# Mutating a minibinder against a Nesterenkonia DUF6457 domain-containing protein

Target sequence: MAERSEQEITRESIDQWVQELSRELEIEGVPIDVDAVLRLAGVAAHTVVRPAAPVTTFLIGYVTGLAEASGQADFERASRAATRVAERLLEGRGGAGD

Starting binder sequence: MSEKERQLKEAVEEAFEAVKKGEFDSDETKDKIVKIFIEYGEEDYADEVYVIIAAGEYQLSLHGPSKEIMRSMVKAWKRIVDSYIKLKLAQ

The site is a mostly helical surface of the target, where the nonpolar residues L66, A67, A81 and V85 lie alongside the positively charged R77, R80, R84 and R88. The 91-residue binder faces it mainly with helix 3, while helix 4 reaches target R88.

Nothing here is measured in a lab: the structures and the effect of each mutation are all computer predictions. Each step makes one mutation in the baseline, the best design so far, and is compared with it.

## Step 1: D44→W

What happens when tryptophan replaces D44 in binder helix 3?

Result: The variant is predicted to bind far worse. Binder D44 forms salt bridges with target R80 and R84 and rests against R84. With tryptophan, the binder has no reliable placement on the target. A bulky, neutral ring cannot pair with those charges, which probably explains the loss.

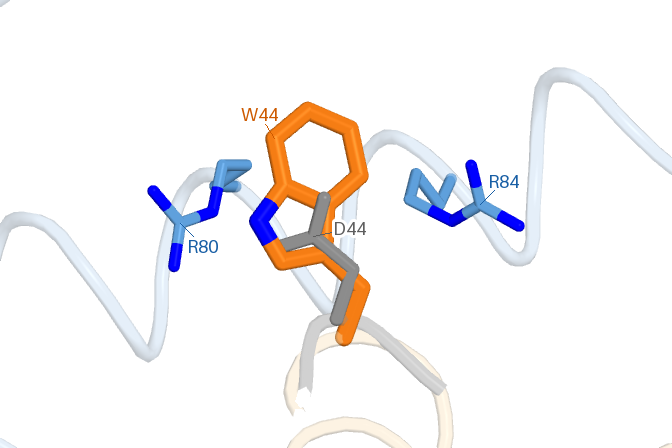
D44→W beside target R80 and R84, with the old side chain in gray, the new one in orange and target residues in blue. Only one of the repeated predictions is pictured each time, with dashes for its possible hydrogen bonds; the text follows the consensus of the predictions, so the two can differ.

## Step 2: A54→M

How does methionine fare in place of A54, further along binder helix 3?

Result: Predicted binding is much worse. Binder A54 sits against target A67, and the methionine variant yields no dependable model of the complex. Facing alanines let helices approach closely, so the longer side chain may simply lack room.

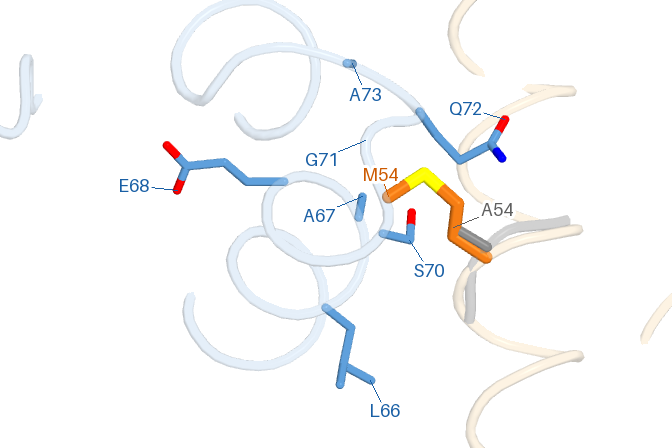
A54→M, with the variant laid onto the earlier design's pose, near target L66, A67, E68, S70, G71, Q72 and A73.

## Step 3: I80→D

What does aspartate do in place of I80 in binder helix 4?

Result: This design is expected to bind far worse. Binder I80 only grazes target R88, and the variant's position is uncertain, so the contacts do not explain the drop. One possibility is that isoleucine supports the binder's own fold in a way that a charged residue with low helix propensity cannot.

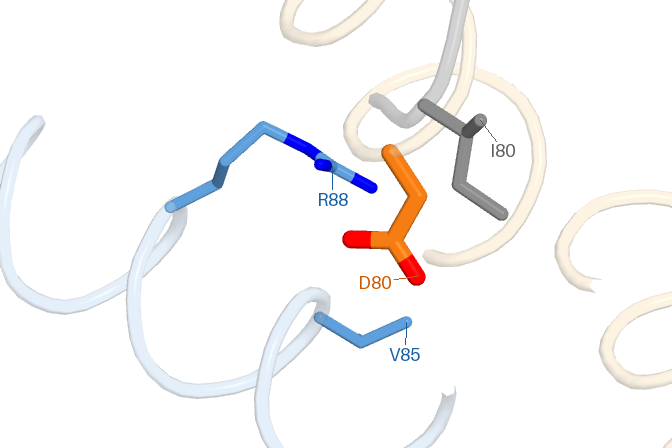
I80→D, with the variant overlaid on the earlier design's pose, beside target V85 and R88.

## Step 4: Y58→L

How does leucine compare with tyrosine at position 58 of binder helix 3?

Result: The leucine variant is predicted to bind worse. Binder Y58 lies against target L66, whereas the variant cannot be placed with confidence. Leucine is a reasonable nonpolar partner for another leucine, so the loss suggests that a flat ring or a polar group matters here.

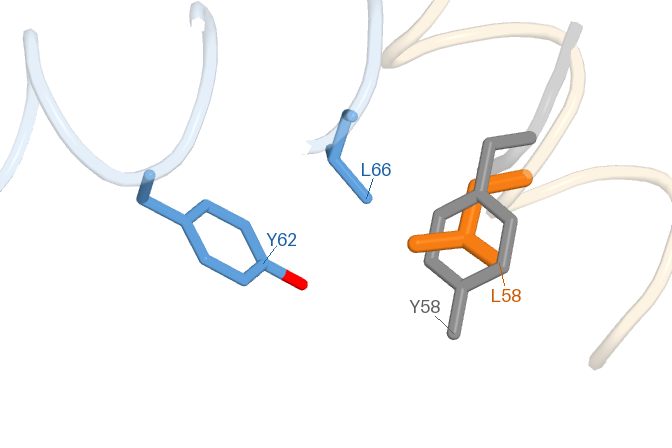
Y58→L with target Y62 and L66.

## Step 5: E48→D

What follows from shortening E48, in binder helix 3, to aspartate?

Result: Modelled binding becomes far worse. Binder E48 lies across target A81, R84 and V85 and forms salt bridges with R84 and R88. No trustworthy arrangement emerges for D48. Since the charge is unchanged, the likely problem is the reach lost with one methylene group.

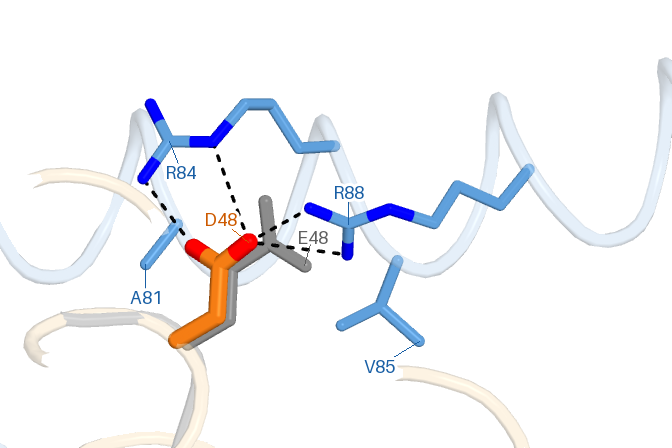
E48→D among target A81, R84, V85 and R88.

## Step 6: Y45→R

What if Y45 in binder helix 3 becomes arginine?

Result: The variant is predicted to bind much worse, and the starting design remains the baseline. Binder Y45 leans on target R88, while the arginine variant has no clear binding position. Trading an aromatic surface for a positive charge plausibly turns packing into repulsion.

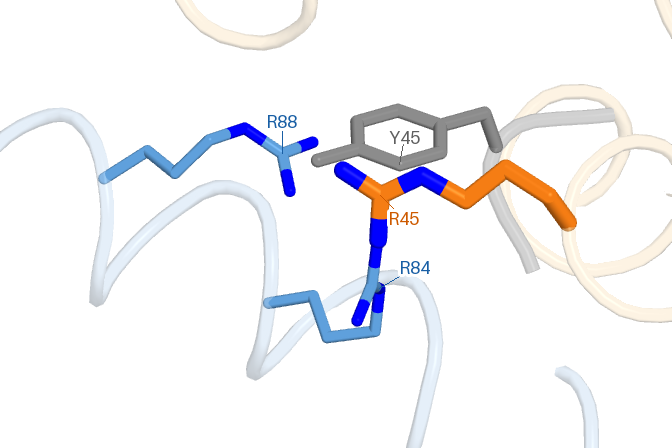
Y45→R, with the variant superimposed on the earlier design's pose, near target R84 and R88.

## Step 7: Y50→R

What does the same substitution do at Y50, also in binder helix 3?

Result: This design is predicted to bind better and becomes the baseline. Binder Y50 hardly reaches Q72, in a target loop, but R50 packs against it, and binder I53 now does too. Binder V51 loses its contact with target A81. The new arginine also lies near the like charge of target R77, a cost that the closer fit against the loop appears to outweigh.

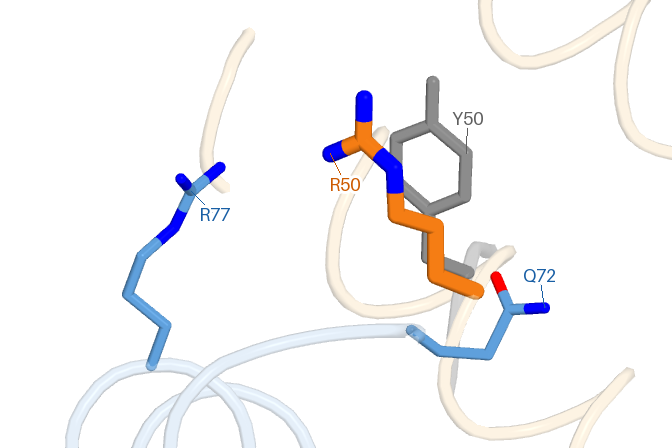
Y50→R with target Q72 and R77.

## Step 8: V51→F

How does the interface respond to phenylalanine in place of V51 in binder helix 3?

Result: Binding is predicted to be far worse. In the baseline, binder V51 rests on target A78. F51 instead touches target V63, A67, A81 and A82, and binder A54 gains a contact with target L66, but binder R50 and I53 both lose their packing against target Q72. The large ring seems to shift the binder away from the loop, and its added nonpolar contact does not compensate.

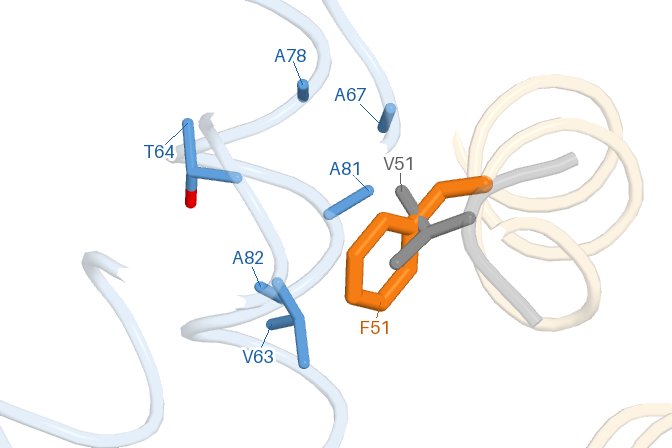
V51→F among target V63, T64, A67, A78, A81 and A82.

## Step 9: A54→S

What is the effect of serine, which adds a hydroxyl group, at binder position 54?

Result: The serine variant is expected to bind worse. Binder S54 keeps alanine's contact with target A67, adds one with L66 and forms a hydrogen bond to S70. These gains do not explain the decline. Perhaps removing water from the hydroxyl costs more than the new bond returns.

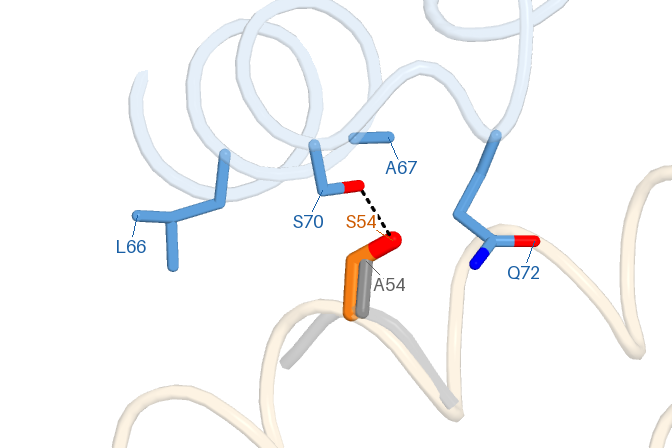
A54→S beside target L66, A67, S70 and Q72.

## Step 10: E48→F

How does an aromatic ring fare in place of binder E48?

Result: The prediction is for much worse binding. The baseline glutamate covers target A81 and V85 while pairing with R84 and R88, and the phenylalanine variant gives no reliable complex. A ring might suit the nonpolar residues, but it offers the arginines no negative charge and may be too wide.

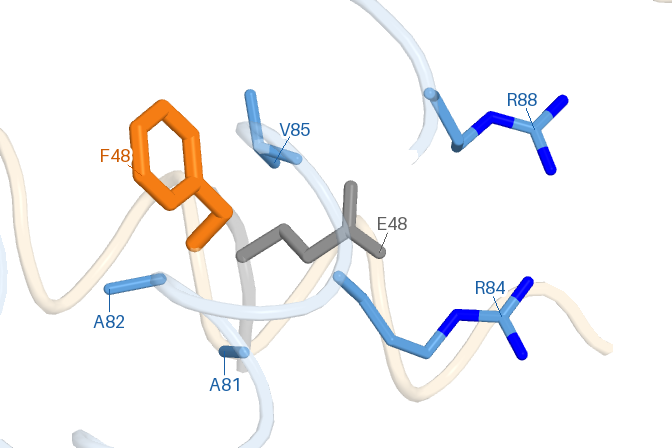
E48→F with target A81, A82, R84, V85 and R88.

## Step 11: D44→E

What happens when binder D44 is lengthened to glutamate?

Result: The variant is predicted to bind about as well, and the baseline keeps D44. Binder E44 makes the same salt bridges with target R80 and R84 and still rests against R84. Taken with the tryptophan variant, this suggests that charge matters more here than exact length.

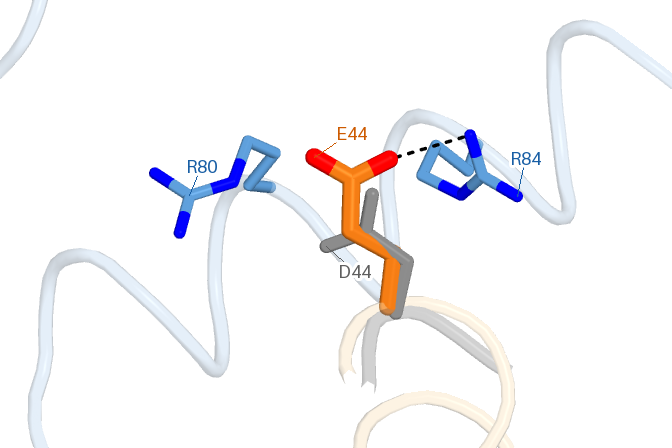
D44→E beside target R80 and R84.

## Step 12: D47→Q

What does glutamine do in place of D47 in binder helix 3?

Result: Computed binding is far worse. Binder D47 lies against target R77 and forms a salt bridge with it, while the placement of the Q47 variant is uncertain. Losing the charge is the likely cause, especially as the aspartate may also ease repulsion between target R77 and binder R50.

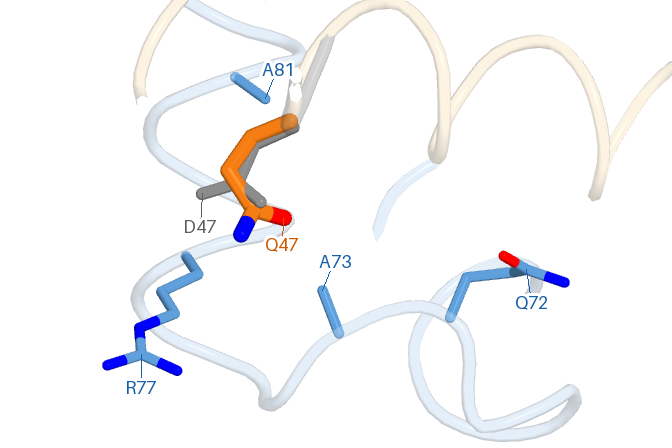
D47→Q near target Q72, A73, R77 and A81.

## Step 13: A54→K

How does lysine compare with alanine at binder position 54?

Result: The lysine variant is predicted to bind far worse. Where alanine fits against target A67, lysine leaves no convincing bound arrangement. Methionine and lysine both bring large losses and serine a smaller one, which points to limited space as the main constraint.

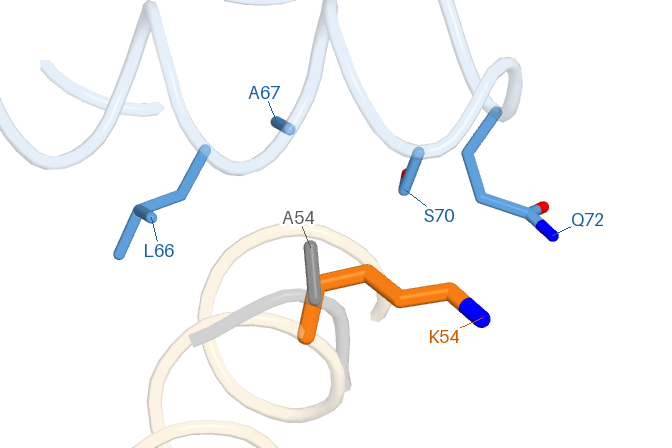
A54→K with target L66, A67, S70 and Q72.

## Step 14: D27→E

What comes of replacing D27, in binder helix 2, with glutamate?

Result: Predicted binding is better, and E27 joins R50 in the baseline. Binder D27 has no consistent contact with the target, whereas E27 forms a hydrogen bond to target Q72. Binder K30 now also hydrogen bonds to that glutamine, and binder A54 packs against it. The extra methylene probably gives helix 2 the reach to engage the loop.

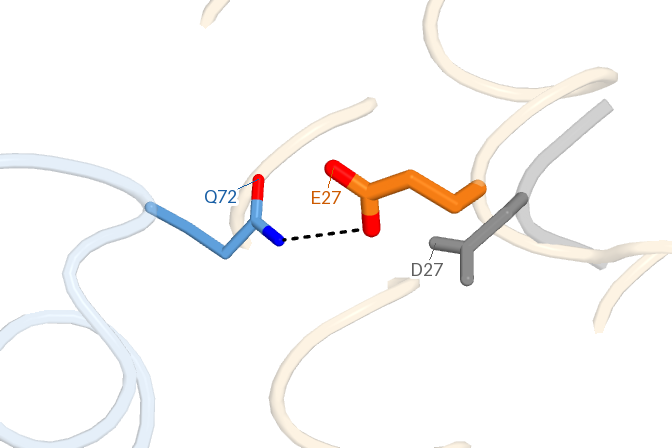
D27→E beside target Q72.

## Step 15: E48→N

What if binder E48 becomes asparagine?

Result: This variant is expected to bind much worse. Glutamate contacts target A81 and V85 and bridges to R84 and R88, but with asparagine the complex cannot be modelled confidently. Asparagine is both shorter and neutral. Together with the aspartate and phenylalanine variants, it suggests that this position needs length and negative charge at once.

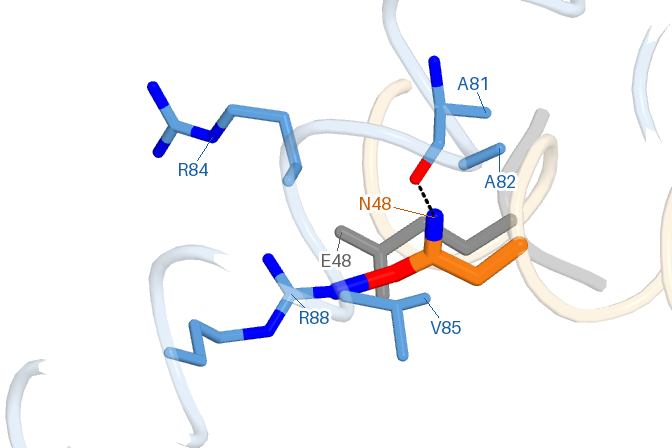
E48→N among target A81, A82, R84, V85 and R88.

## Step 16: R50→M

How does methionine, long but uncharged, fare in place of binder R50?

Result: The design is predicted to bind far worse. Binder R50 presses against target Q72 close to R77, while M50 only brushes both. Removing the like charge evidently does not make up for the lost packing. Arginine's reach and polar tip may suit this loop better than either methionine or the original tyrosine.

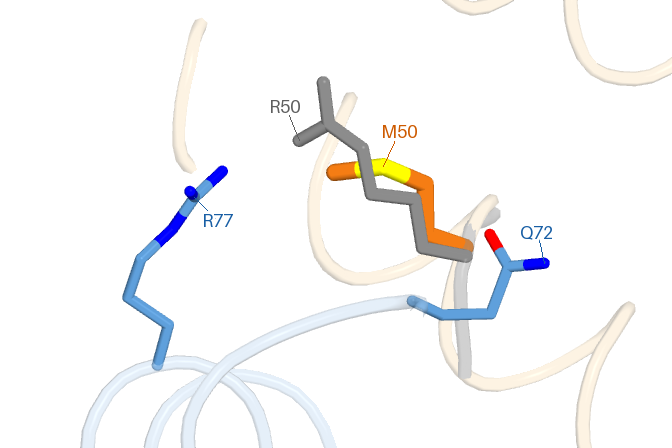
R50→M with target Q72 and R77.

## Step 17: Y58→H

What happens when histidine replaces binder Y58?

Result: The histidine variant is predicted to bind better and is carried forward. Binder H58 retains tyrosine's packing against target L66 and adds a hydrogen bond to target Y62. Unlike leucine, histidine keeps a flat ring, and its nitrogens appear better placed for that bond than tyrosine's hydroxyl.

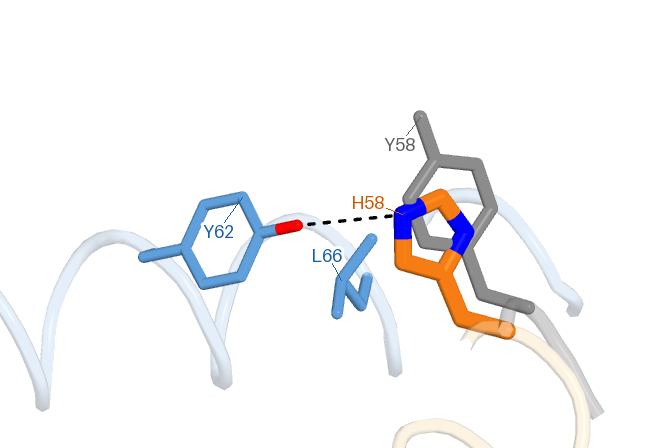
Y58→H beside target Y62 and L66.

## The design with D27→E, Y50→R and Y58→H

The best design overall carries these three mutations and is predicted to bind far better than the start, with a confidently modelled interface.

Final binder sequence: MSEKERQLKEAVEEAFEAVKKGEFDSEETKDKIVKIFIEYGEEDYADEVRVIIAAGEHQLSLHGPSKEIMRSMVKAWKRIVDSYIKLKLAQ

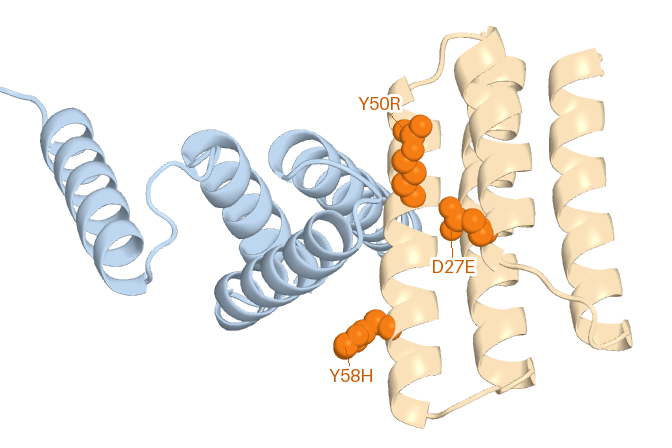
The whole final complex, with the target in pale blue, the binder in pale orange and the side chains from D27→E, Y50→R and Y58→H as orange spheres.

## What this target wants from a binder

The predictions favor acidic residues on binder helix 3 facing the target's arginines. Binder position 44 accepts aspartate or glutamate opposite target R80 and R84, and binder D47 pairs with target R77. Binder position 48 favors glutamate, which spans target A81 and V85 and reaches R84 and R88. Target R88 also meets binder S83 and, in the starting design, binder Y45.

Where the helices meet, the predictions favor compact nonpolar side chains: binder V51 against target V63 and A78, and binder A54 against target A67. Binder position 58 does best with histidine, a ring that touches target L66 and hydrogen bonds to Y62. Around target Q72, they favor hydrogen bonds from binder E27 and K30 and packing from binder R50, I53 and A54.

On the binder, the predictions argue against neutral replacements at 44, 47 and 48, a shorter acid at 48, and added bulk at 51 or 54, where even serine in place of A54 is costly. They also disfavor arginine at 45, methionine at 50, leucine at 58 and aspartate at 80.